A binder for this site on a UspA domain-containing protein from Halobacteria faces a mixed chemical problem. Hydrophobic side chains from helices and strands lie among loops that carry both acidic and basic residues. Covering the nonpolar surface means displacing water from the polar groups around it, which then need suitable partners.

Target sequence: MYQIVVPVDDDVDRAVAQARYVTELPGDPNEVSVIVAHAYRDTNRTTENPDEESQAVIEAINCLRDAGMAVEQRELYVPVAESILDLTADVDADAIVMSGRKRSPTGKALFGSVTQSVVLDATVPVTVVSVE

Starting antibody Fv: VH: QVQLVQSGAEVKKPGSSVKVSCKASGYTFTDYYINWVRQAPGQGLEYLGIIDLFDGGTNYNEKFKGRVTITADKSTSTAYMELSSLRSEDTAVYYCAREGNGDFNDYGEFDVWGQGTMVTVSS VL: DVVMTQSPLSLPVTLGQPASISCRSSQSLLDSEGNIKLYWFQQRPGQSPRRLIYQASNRASGVPDRFSGSGSGTDFTLKISRVEAEDVGVYYCMQSLEVPYTFGQGTKLEIK

In silico complex, binder last:
Amino acid sequence: MYQIVVPVDDDVDRAVAQARYVTELPGDPNEVSVIVAHAYRDTNRTTENPDEESQAVIEAINCLRDAGMAVEQRELYVPVAESILDLTADVDADAIVMSGRKRSPTGKALFGSVTQSVVLDATVPVTVVSVE
Amino acid sequence: QVQLVQSGAEVKKPGSSVKVSCKASGYTFTDYYINWVRQAPGQGLEYLGIIDLFDGGTNYNEKFKGRVTITADKSTSTAYMELSSLRSEDTAVYYCAREGNGDFNDYGEFDVWGQGTMVTVSS
Amino acid sequence: DVVMTQSPLSLPVTLGQPASISCRSSQSLLDSEGNIKLYWFQQRPGQSPRRLIYQASNRASGVPDRFSGSGSGTDFTLKISRVEAEDVGVYYCMQSLEVPYTFGQGTKLEIK
Repeated sequence: MYQIVVPVDDDVDRAVAQARYVTELPGDPNEVSVIVAHAYRDTNRTTENPDEESQAVIEAINCLRDAGMAVEQRELYVPVAESILDLTADVDADAIVMSGRKRSPTGKALFGSVTQSVVLDATVPVTVVSVE
Repeated sequence: QVQLVQSGAEVKKPGSSVKVSCKASGYTFTDYYINWVRQAPGQGLEYLGIIDLFDGGTNYNEKFKGRVTITADKSTSTAYMELSSLRSEDTAVYYCAREGNGDFNDYGEFDVWGQGTMVTVSS
Repeated sequence: DVVMTQSPLSLPVTLGQPASISCRSSQSLLDSEGNIKLYWFQQRPGQSPRRLIYQASNRASGVPDRFSGSGSGTDFTLKISRVEAEDVGVYYCMQSLEVPYTFGQGTKLEIK
């Protein structure tokens, strides 16, 4: 089983882009297992609807299952980057698929701080997909 | 819980500099930008610039680029704005405000503001 | 720089009546991810600004539901369905599509 960790936030377009990339990988989807790992954006869950399922998670899981892949869901803790790396180690994952951001107001970084931290510290390949 | 606490009011002479601090608490400091904005008495809001607290990158309003320097100290979770060559027109309340800097915190634009720091420039 | 234009600049309103504030940008505020980089702030007398609306139409946490935002492209509106005494203050729109971030001139809401 090839194990992929797909960390998502509440942005539907980014989550779908991550899932779609995984479904388009060459090979037999029956040999791929995916963990969709969700972190609510900072404080959002505690101030609004703590039990509401994220639409981003729903769409990502549906996309992956429709392609014939095994999918399970996990929750991430804060700090999010550390949680992604811990999960990756705990499940002995083969790869991580992240979403990037398209613009930096300082013009310096191409990724958000979570993605950049994961890229720096991961012991498995990290793919950063674009939205568009 | 989430707070930005700024340094106290300052009275400065023309031609001097001022350095305003903005101490963050209750969140992961390096996951956000800090923006600086000012408001002259009875006037609207005016943008000064931004710092990325993860990598130290900055971008300034061109109007202030030669006079404004924005820095940070990660060890104290504190951002700083320094304005040099002060003029009477720089008399204003100076605010810091946070902004999410990536994936997992994107809708945090200016969700938290500091209490403001009055800087008075008078001869 | 993106120019933000608010109207009216002065808005006297009778308590309990609706209020509407317009904000127009010199260019579209839609970013490449599909987010509208338009925000509304309230500044009560003597206080820091407070975020009311993010990304054109989303109410910030703790903001009463009598506040709503709408619009897309270059035309945006903040509405208060029934003005209360605590709503007195100055309202600003802001764009964060491009640095420098820019604000409208402000709309002073007063009870008449």

The structures and binding effects described here all come from computation, and none has been measured. Binder residues are marked HC for the heavy chain or LC for the light chain, and unmarked residues belong to the target. Numbering is sequential along each chain. Every round makes its replacements in the template, the best design so far.

In the starting model, HC CDR3 reaches the target's hydrophobic patch around Pro7, Val8, Val80 and Val114. HC CDR1, HC CDR2 and LC CDR3 meet the stretch from Arg101 to Gln116, while LC CDR1 approaches Arg14.

## Round 1: HC F104L

Consider HC F104L, which tends to worsen predicted binding. HC Phe104, in CDR3, rests against the target's Pro7, Val8, Asp9, Ala39, Val80 and Val114, and its backbone hydrogen-bonds to Asp9. Leucine keeps much of this packing but loses Asp9 and Ala39.

The pose also shifts. HC Asn101 gains contact with Gly112 and HC Asn105 with Asp9 and Asp10, while HC Asp31 loses its hydrogen bond to Ser113. Hydrophobicity alone seems insufficient, probably because the broad ring fills this space better than a smaller, branched side chain. The template keeps phenylalanine.

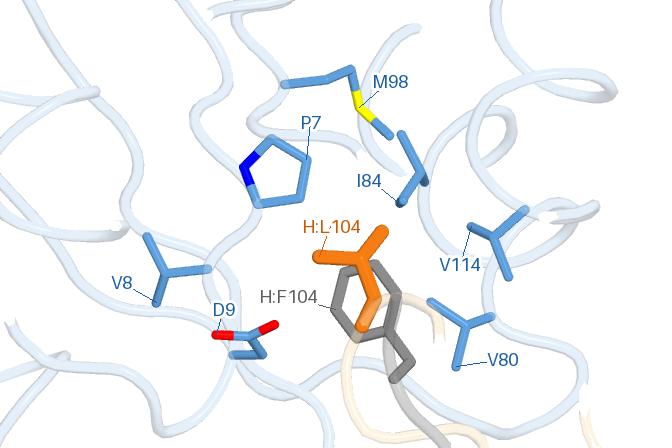
HC F104L, with the old side chain in gray, the new one in orange, and target residues including Pro7, Val8, Val80 and Val114 in blue. In every panel, a dashed line is a polar contact in that particular model; some don't hold up in repeat predictions, and the text doesn't count them.

## Round 2: HC Y107Q

The model suggests that HC Y107Q leaves affinity about where it was. HC Tyr107, in CDR3, lies against the target's Arg41 and Asn44 and hydrogen-bonds to the latter, whereas glutamine only grazes Thr43. Elsewhere, HC Asn105 gains hydrogen bonds to Asp9, Asp10 and Ala39, and LC Glu33 loses its salt bridge with Arg14. The gains and losses may cancel, or the tyrosine may contribute little overall. The template is unchanged.

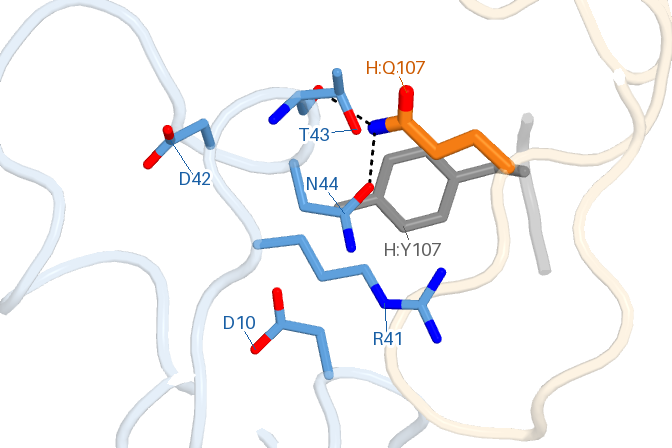
HC Y107Q beside target residues Arg41, Asp42, Thr43 and Asn44.

## Round 3: HC Y33H/F54T

Predicted binding by the HC Y33H/F54T variant trails that of the template. HC Tyr33, in CDR1, hydrogen-bonds to the target's Arg101 and leans on Pro105, while HC Phe54, in CDR2, covers Ser113 and Gln116. The variant cannot be placed reliably, so its contacts are unknown. Both new side chains are smaller and may provide less packing surface, but their effects cannot be separated. Neither is kept.

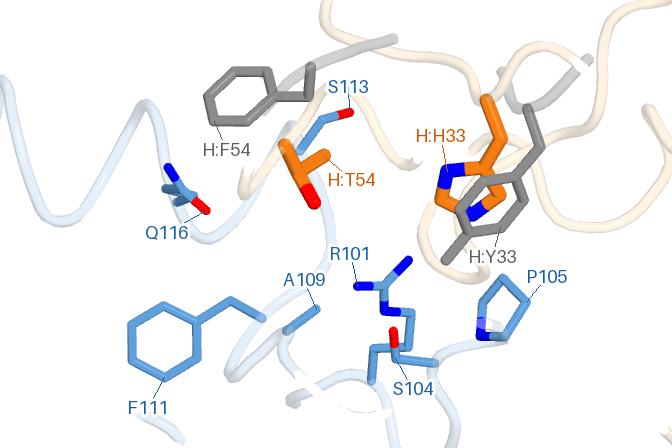
HC Y33H/F54T with target residues including Arg101, Pro105, Ser113 and Gln116.

## Round 4: HC Y33A/LC Y101F

With HC Y33A/LC Y101F, the binder is predicted to hold the target far less tightly. Alanine has neither the ring nor the hydroxyl that HC Tyr33 brings to Pro105 and Arg101. LC Tyr101, in CDR3, only brushes Pro105, and phenylalanine removes its hydroxyl. No dependable pose emerges. Both variants that replace HC Tyr33 fare poorly, which hints that it matters, although each includes another replacement. The template stands.

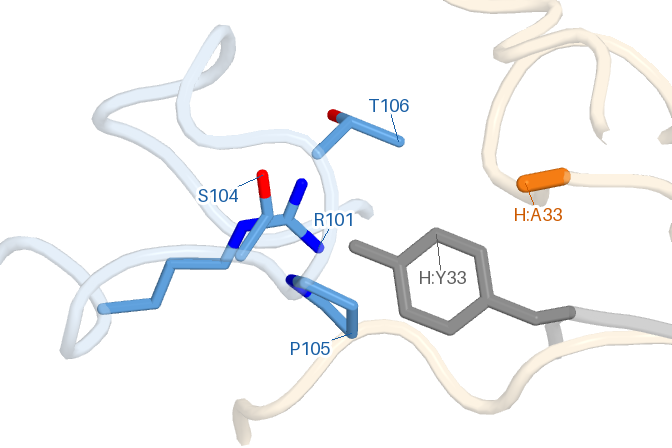
HC Y33A with target residues Arg101, Ser104, Pro105 and Thr106.

## Round 5: LC E33H

Introduced into the template, LC E33H produces essentially no net change in computed binding. LC Glu33, in CDR1, forms a salt bridge with the target's Arg14 but also sits near the negatively charged Asp11. Histidine makes only glancing contact with Asp13 and Val131, and the backbone of LC Leu97 loses its hydrogen bond to Arg103. Removing an attraction together with a repulsion may be an even trade. The glutamate stays.

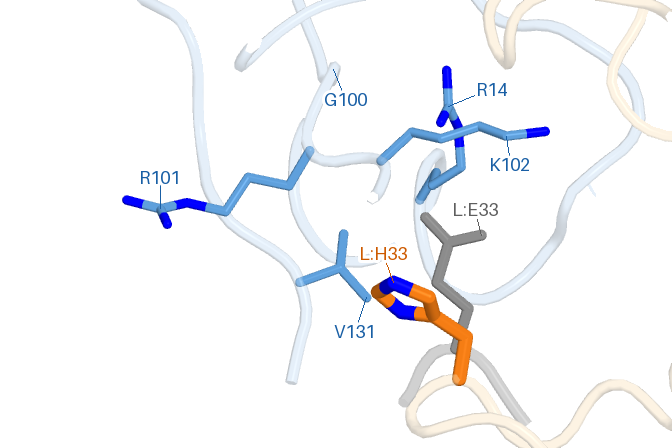
LC E33H with target residues including Arg14, Lys102 and Val131.

## Round 6: HC F104A

HC F104A renders the binder far less potent in predicted binding. Only a methyl group remains where the ring met the target's Pro7, Val8, Val80 and Val114, and the model finds no trustworthy arrangement of the complex. This single replacement extends the lesson of round 1: leucine costs something and alanine much more, as expected if the patch needs a large side chain to fill it. The replacement is discarded.

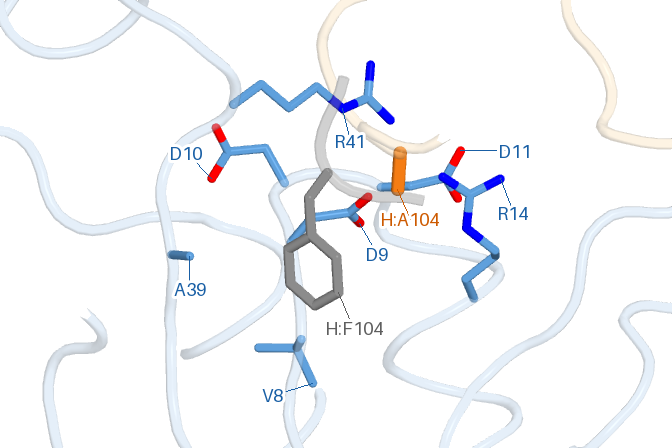
HC F104A laid onto the template's pose, with target residues including Val8, Asp9 and Ala39.

## Round 7: HC G57L/N101E

Consider HC G57L/N101E, which tends to weaken modelled binding. HC Gly57, in CDR2, lies at the fringe of the target's Thr106 and Lys108. HC Asn101, in CDR3, hydrogen-bonds to Ser113 and, through its backbone, to Arg101. Leucine might crowd the loop, or glutamate might be too long to engage Ser113, but the variant's pose is too uncertain to test either idea. Neither replacement carries forward.

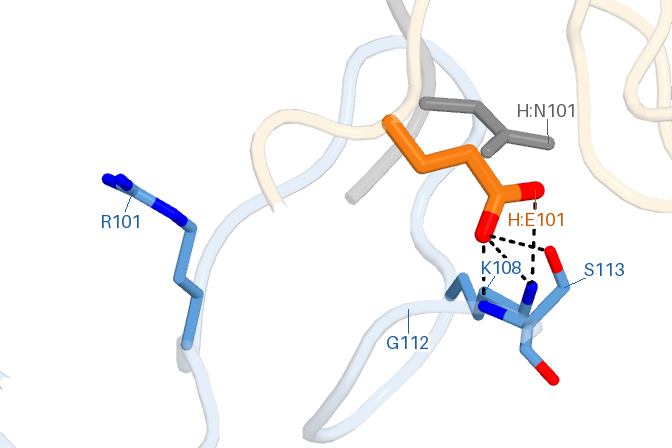
HC N101E with target residues Arg101, Lys108, Gly112 and Ser113.

## Round 8: HC D31Y/D55I

The model suggests that HC D31Y/D55I leaves affinity lower than before. HC Asp31, in CDR1, hydrogen-bonds to the target's Ser113, and HC Asp55, in CDR2, skims Lys108 and Ala109. Both small acids give way to bulkier, more hydrophobic residues whose contacts cannot be assigned with confidence. Loss of the Ser113 bond is one plausible cost, and weaker attraction to the target's basic loop is another. The template retains both aspartates.

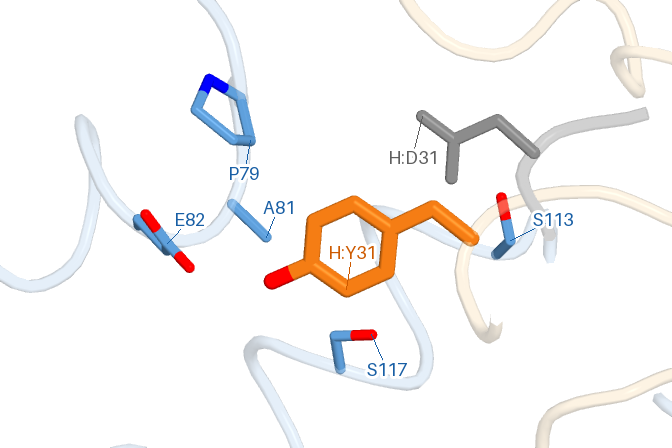
HC D31Y with target residues including Glu82, Ser113 and Ser117.

## Round 9: HC F104R/LC S32Q

Computed binding by the HC F104R/LC S32Q variant falls far behind that of the template. Arginine puts a charge at the position facing the target's hydrophobic patch, where shedding water would be costly. LC Ser32, in CDR1, has only marginal contact with Glu132. The variant has no reliable pose. Rounds 1 and 6 make the loss of HC Phe104 the likelier cause, though the glutamine may contribute. Both replacements are dropped.

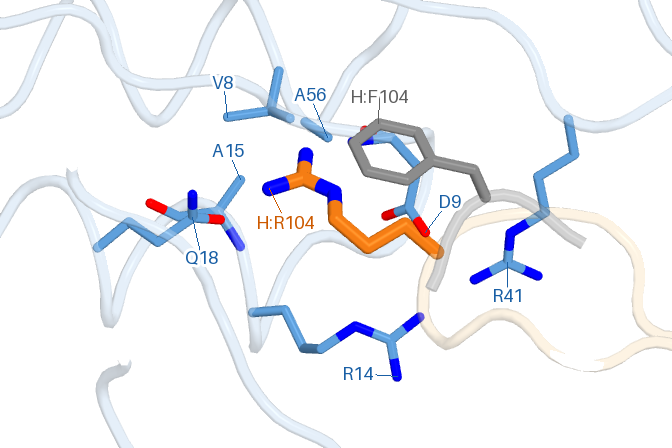
HC F104R laid onto the template's pose, with target residues including Val8, Asp9, Arg14 and Arg41.

## Round 10: HC D52K/LC S61D

With HC D52K/LC S61D, the binder is expected to bind much less tightly. HC Asp52 lightly touches the target's Arg101, Thr106 and Ala109, and LC Ser61 just reaches Thr47. These faint CDR2 contacts do not explain so large a loss, and the variant's placement is unresolved. Charge repulsion is a possibility, since lysine could lie near Arg101 and the new aspartate near Glu48. The template stays as it is.

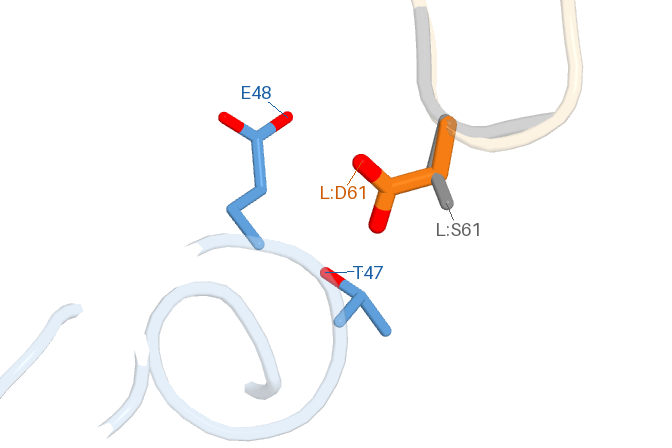
LC S61D laid onto the template's pose, with target residues Thr47 and Glu48.

## Round 11: HC D31S

Introduced into the template, HC D31S produces a loss in predicted binding. Serine can form hydrogen bonds, but it is shorter than aspartate and uncharged, so it may be a poorer partner for the target's Ser113. Without a credible pose, that remains an inference. The result does isolate a preference for HC Asp31 that round 8 could only suggest, and the aspartate is kept.

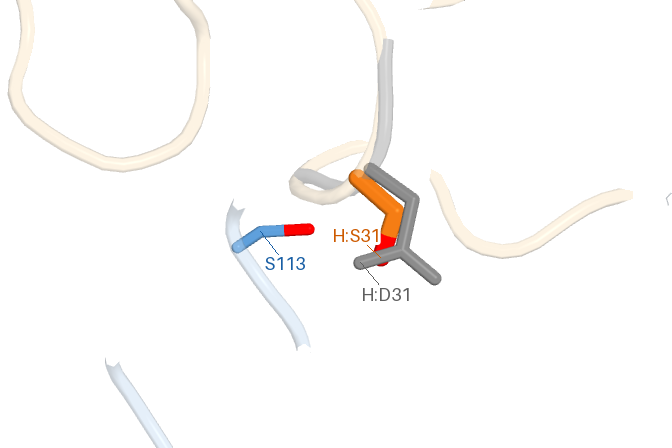
HC D31S laid onto the template's pose, with target residue Ser113.

## Round 12: LC E98Y

LC E98Y renders the binder neither clearly more nor less potent in modelled binding. LC Glu98, in CDR3, is only just in contact with the target's Arg103, and tyrosine finds no lasting partner. The backbone hydrogen bond from HC Phe104 to Asp9 also disappears without evident cost, which suggests that the value of that phenylalanine lies mainly in its packing. The replacement is not adopted.

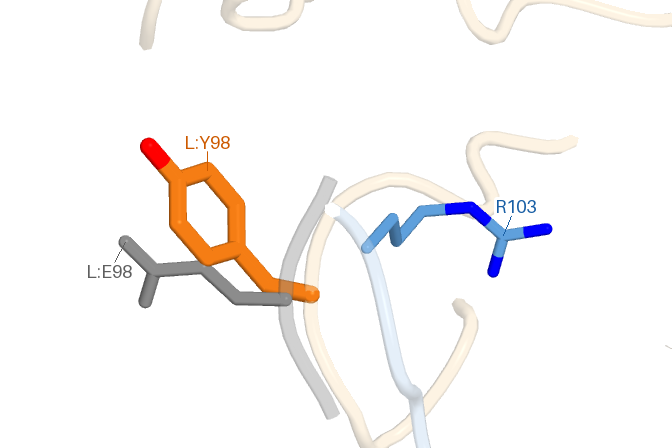
LC E98Y with target residue Arg103.

## Round 13: HC Y107G

Consider HC Y107G, which tends to improve predicted binding. Glycine gives up the tyrosine's contacts with the target's Arg41 and Asn44 and makes no persistent ones of its own, but HC Phe104 now also reaches Ile84.

Glutamine loses the same tyrosine contacts in round 2 without benefit, so removing the ring is unlikely to be the whole explanation. Glycine's minimal size and backbone freedom may let CDR3 seat its phenylalanine better. This variant becomes the template.

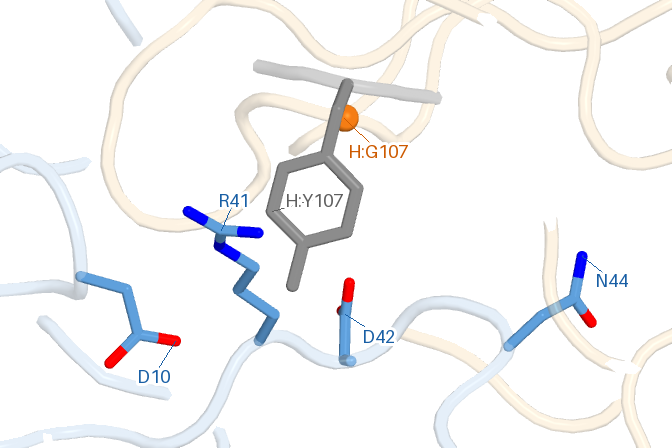
HC Y107G with target residues Asp10, Arg41, Asp42 and Asn44.

## Round 14: HC N101D/D106P

The model suggests that HC N101D/D106P leaves affinity higher than that of the new template. HC Asn101 hydrogen-bonds to the target's Ser113. Aspartate preserves that interaction, adds a bond to the Ser113 backbone and settles against Gly112. Its short carboxylate may suit this loop better than the longer glutamate of round 7, although neither is tested alone.

HC Asp106, also in CDR3, forms a salt bridge with Arg14 but lies close to the acidic Asp9 and Asp11. Proline gives up the bridge, removes the like-charge pairing and nestles against Asp9 and Asp10. It may also stiffen the loop. The gain belongs to the pair of replacements, and both are kept.

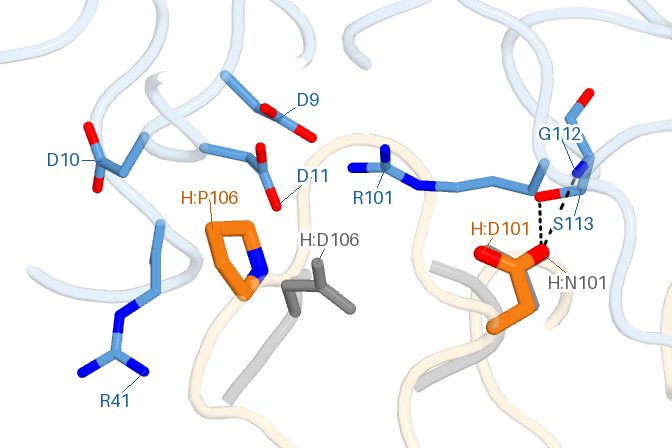
HC N101D/D106P with target residues including Asp9, Asp10, Asp11, Gly112 and Ser113.

## The resulting design

The best design overall is HC N101D/D106P/Y107G. Its predicted binding is far better than that of the starting Fv, and its interface is modelled with moderate confidence.

Final sequence: VH: QVQLVQSGAEVKKPGSSVKVSCKASGYTFTDYYINWVRQAPGQGLEYLGIIDLFDGGTNYNEKFKGRVTITADKSTSTAYMELSSLRSEDTAVYYCAREGDGDFNPGGEFDVWGQGTMVTVSS VL: DVVMTQSPLSLPVTLGQPASISCRSSQSLLDSEGNIKLYWFQQRPGQSPRRLIYQASNRASGVPDRFSGSGSGTDFTLKISRVEAEDVGVYYCMQSLEVPYTFGQGTKLEIK

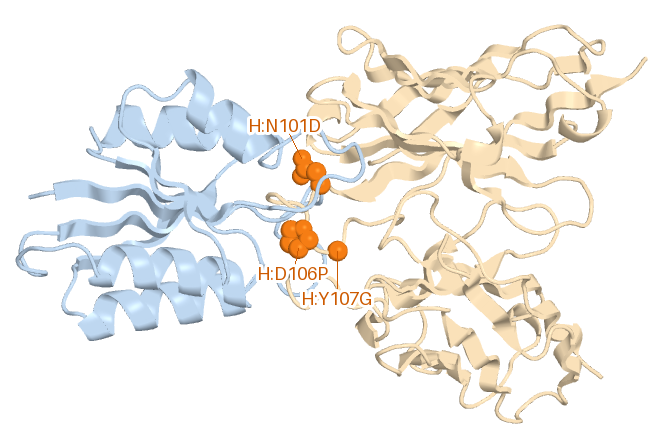
The whole final complex, with the target in pale blue, the binder in pale orange and the side chains that differ from the start as orange spheres.

Above all, the predictions favor a large aromatic side chain at HC position 104, where phenylalanine meets the target's Pro7, Val8, Val80, Ile84, Met98 and Val114. Beside this anchor, they favor short hydrogen-bonding partners for the segment from Gly112 to Thr115, supplied by HC Asp31, HC Asp101 and the untested HC Asp103. They also support keeping the rings of HC Tyr33 against Pro105 and HC Phe54 against Ser113 and Gln116, although that evidence comes from paired replacements.

Further along CDR3, the favored design has an uncharged proline at HC position 106, facing the target's acidic loop, and glycine at HC position 107. LC positions 33 and 98 tolerate the replacements tried. The predictions argue against shrinking the anchor or replacing HC Asp31 and, less directly, against charging the anchor or adding charges beside target residues of the same sign.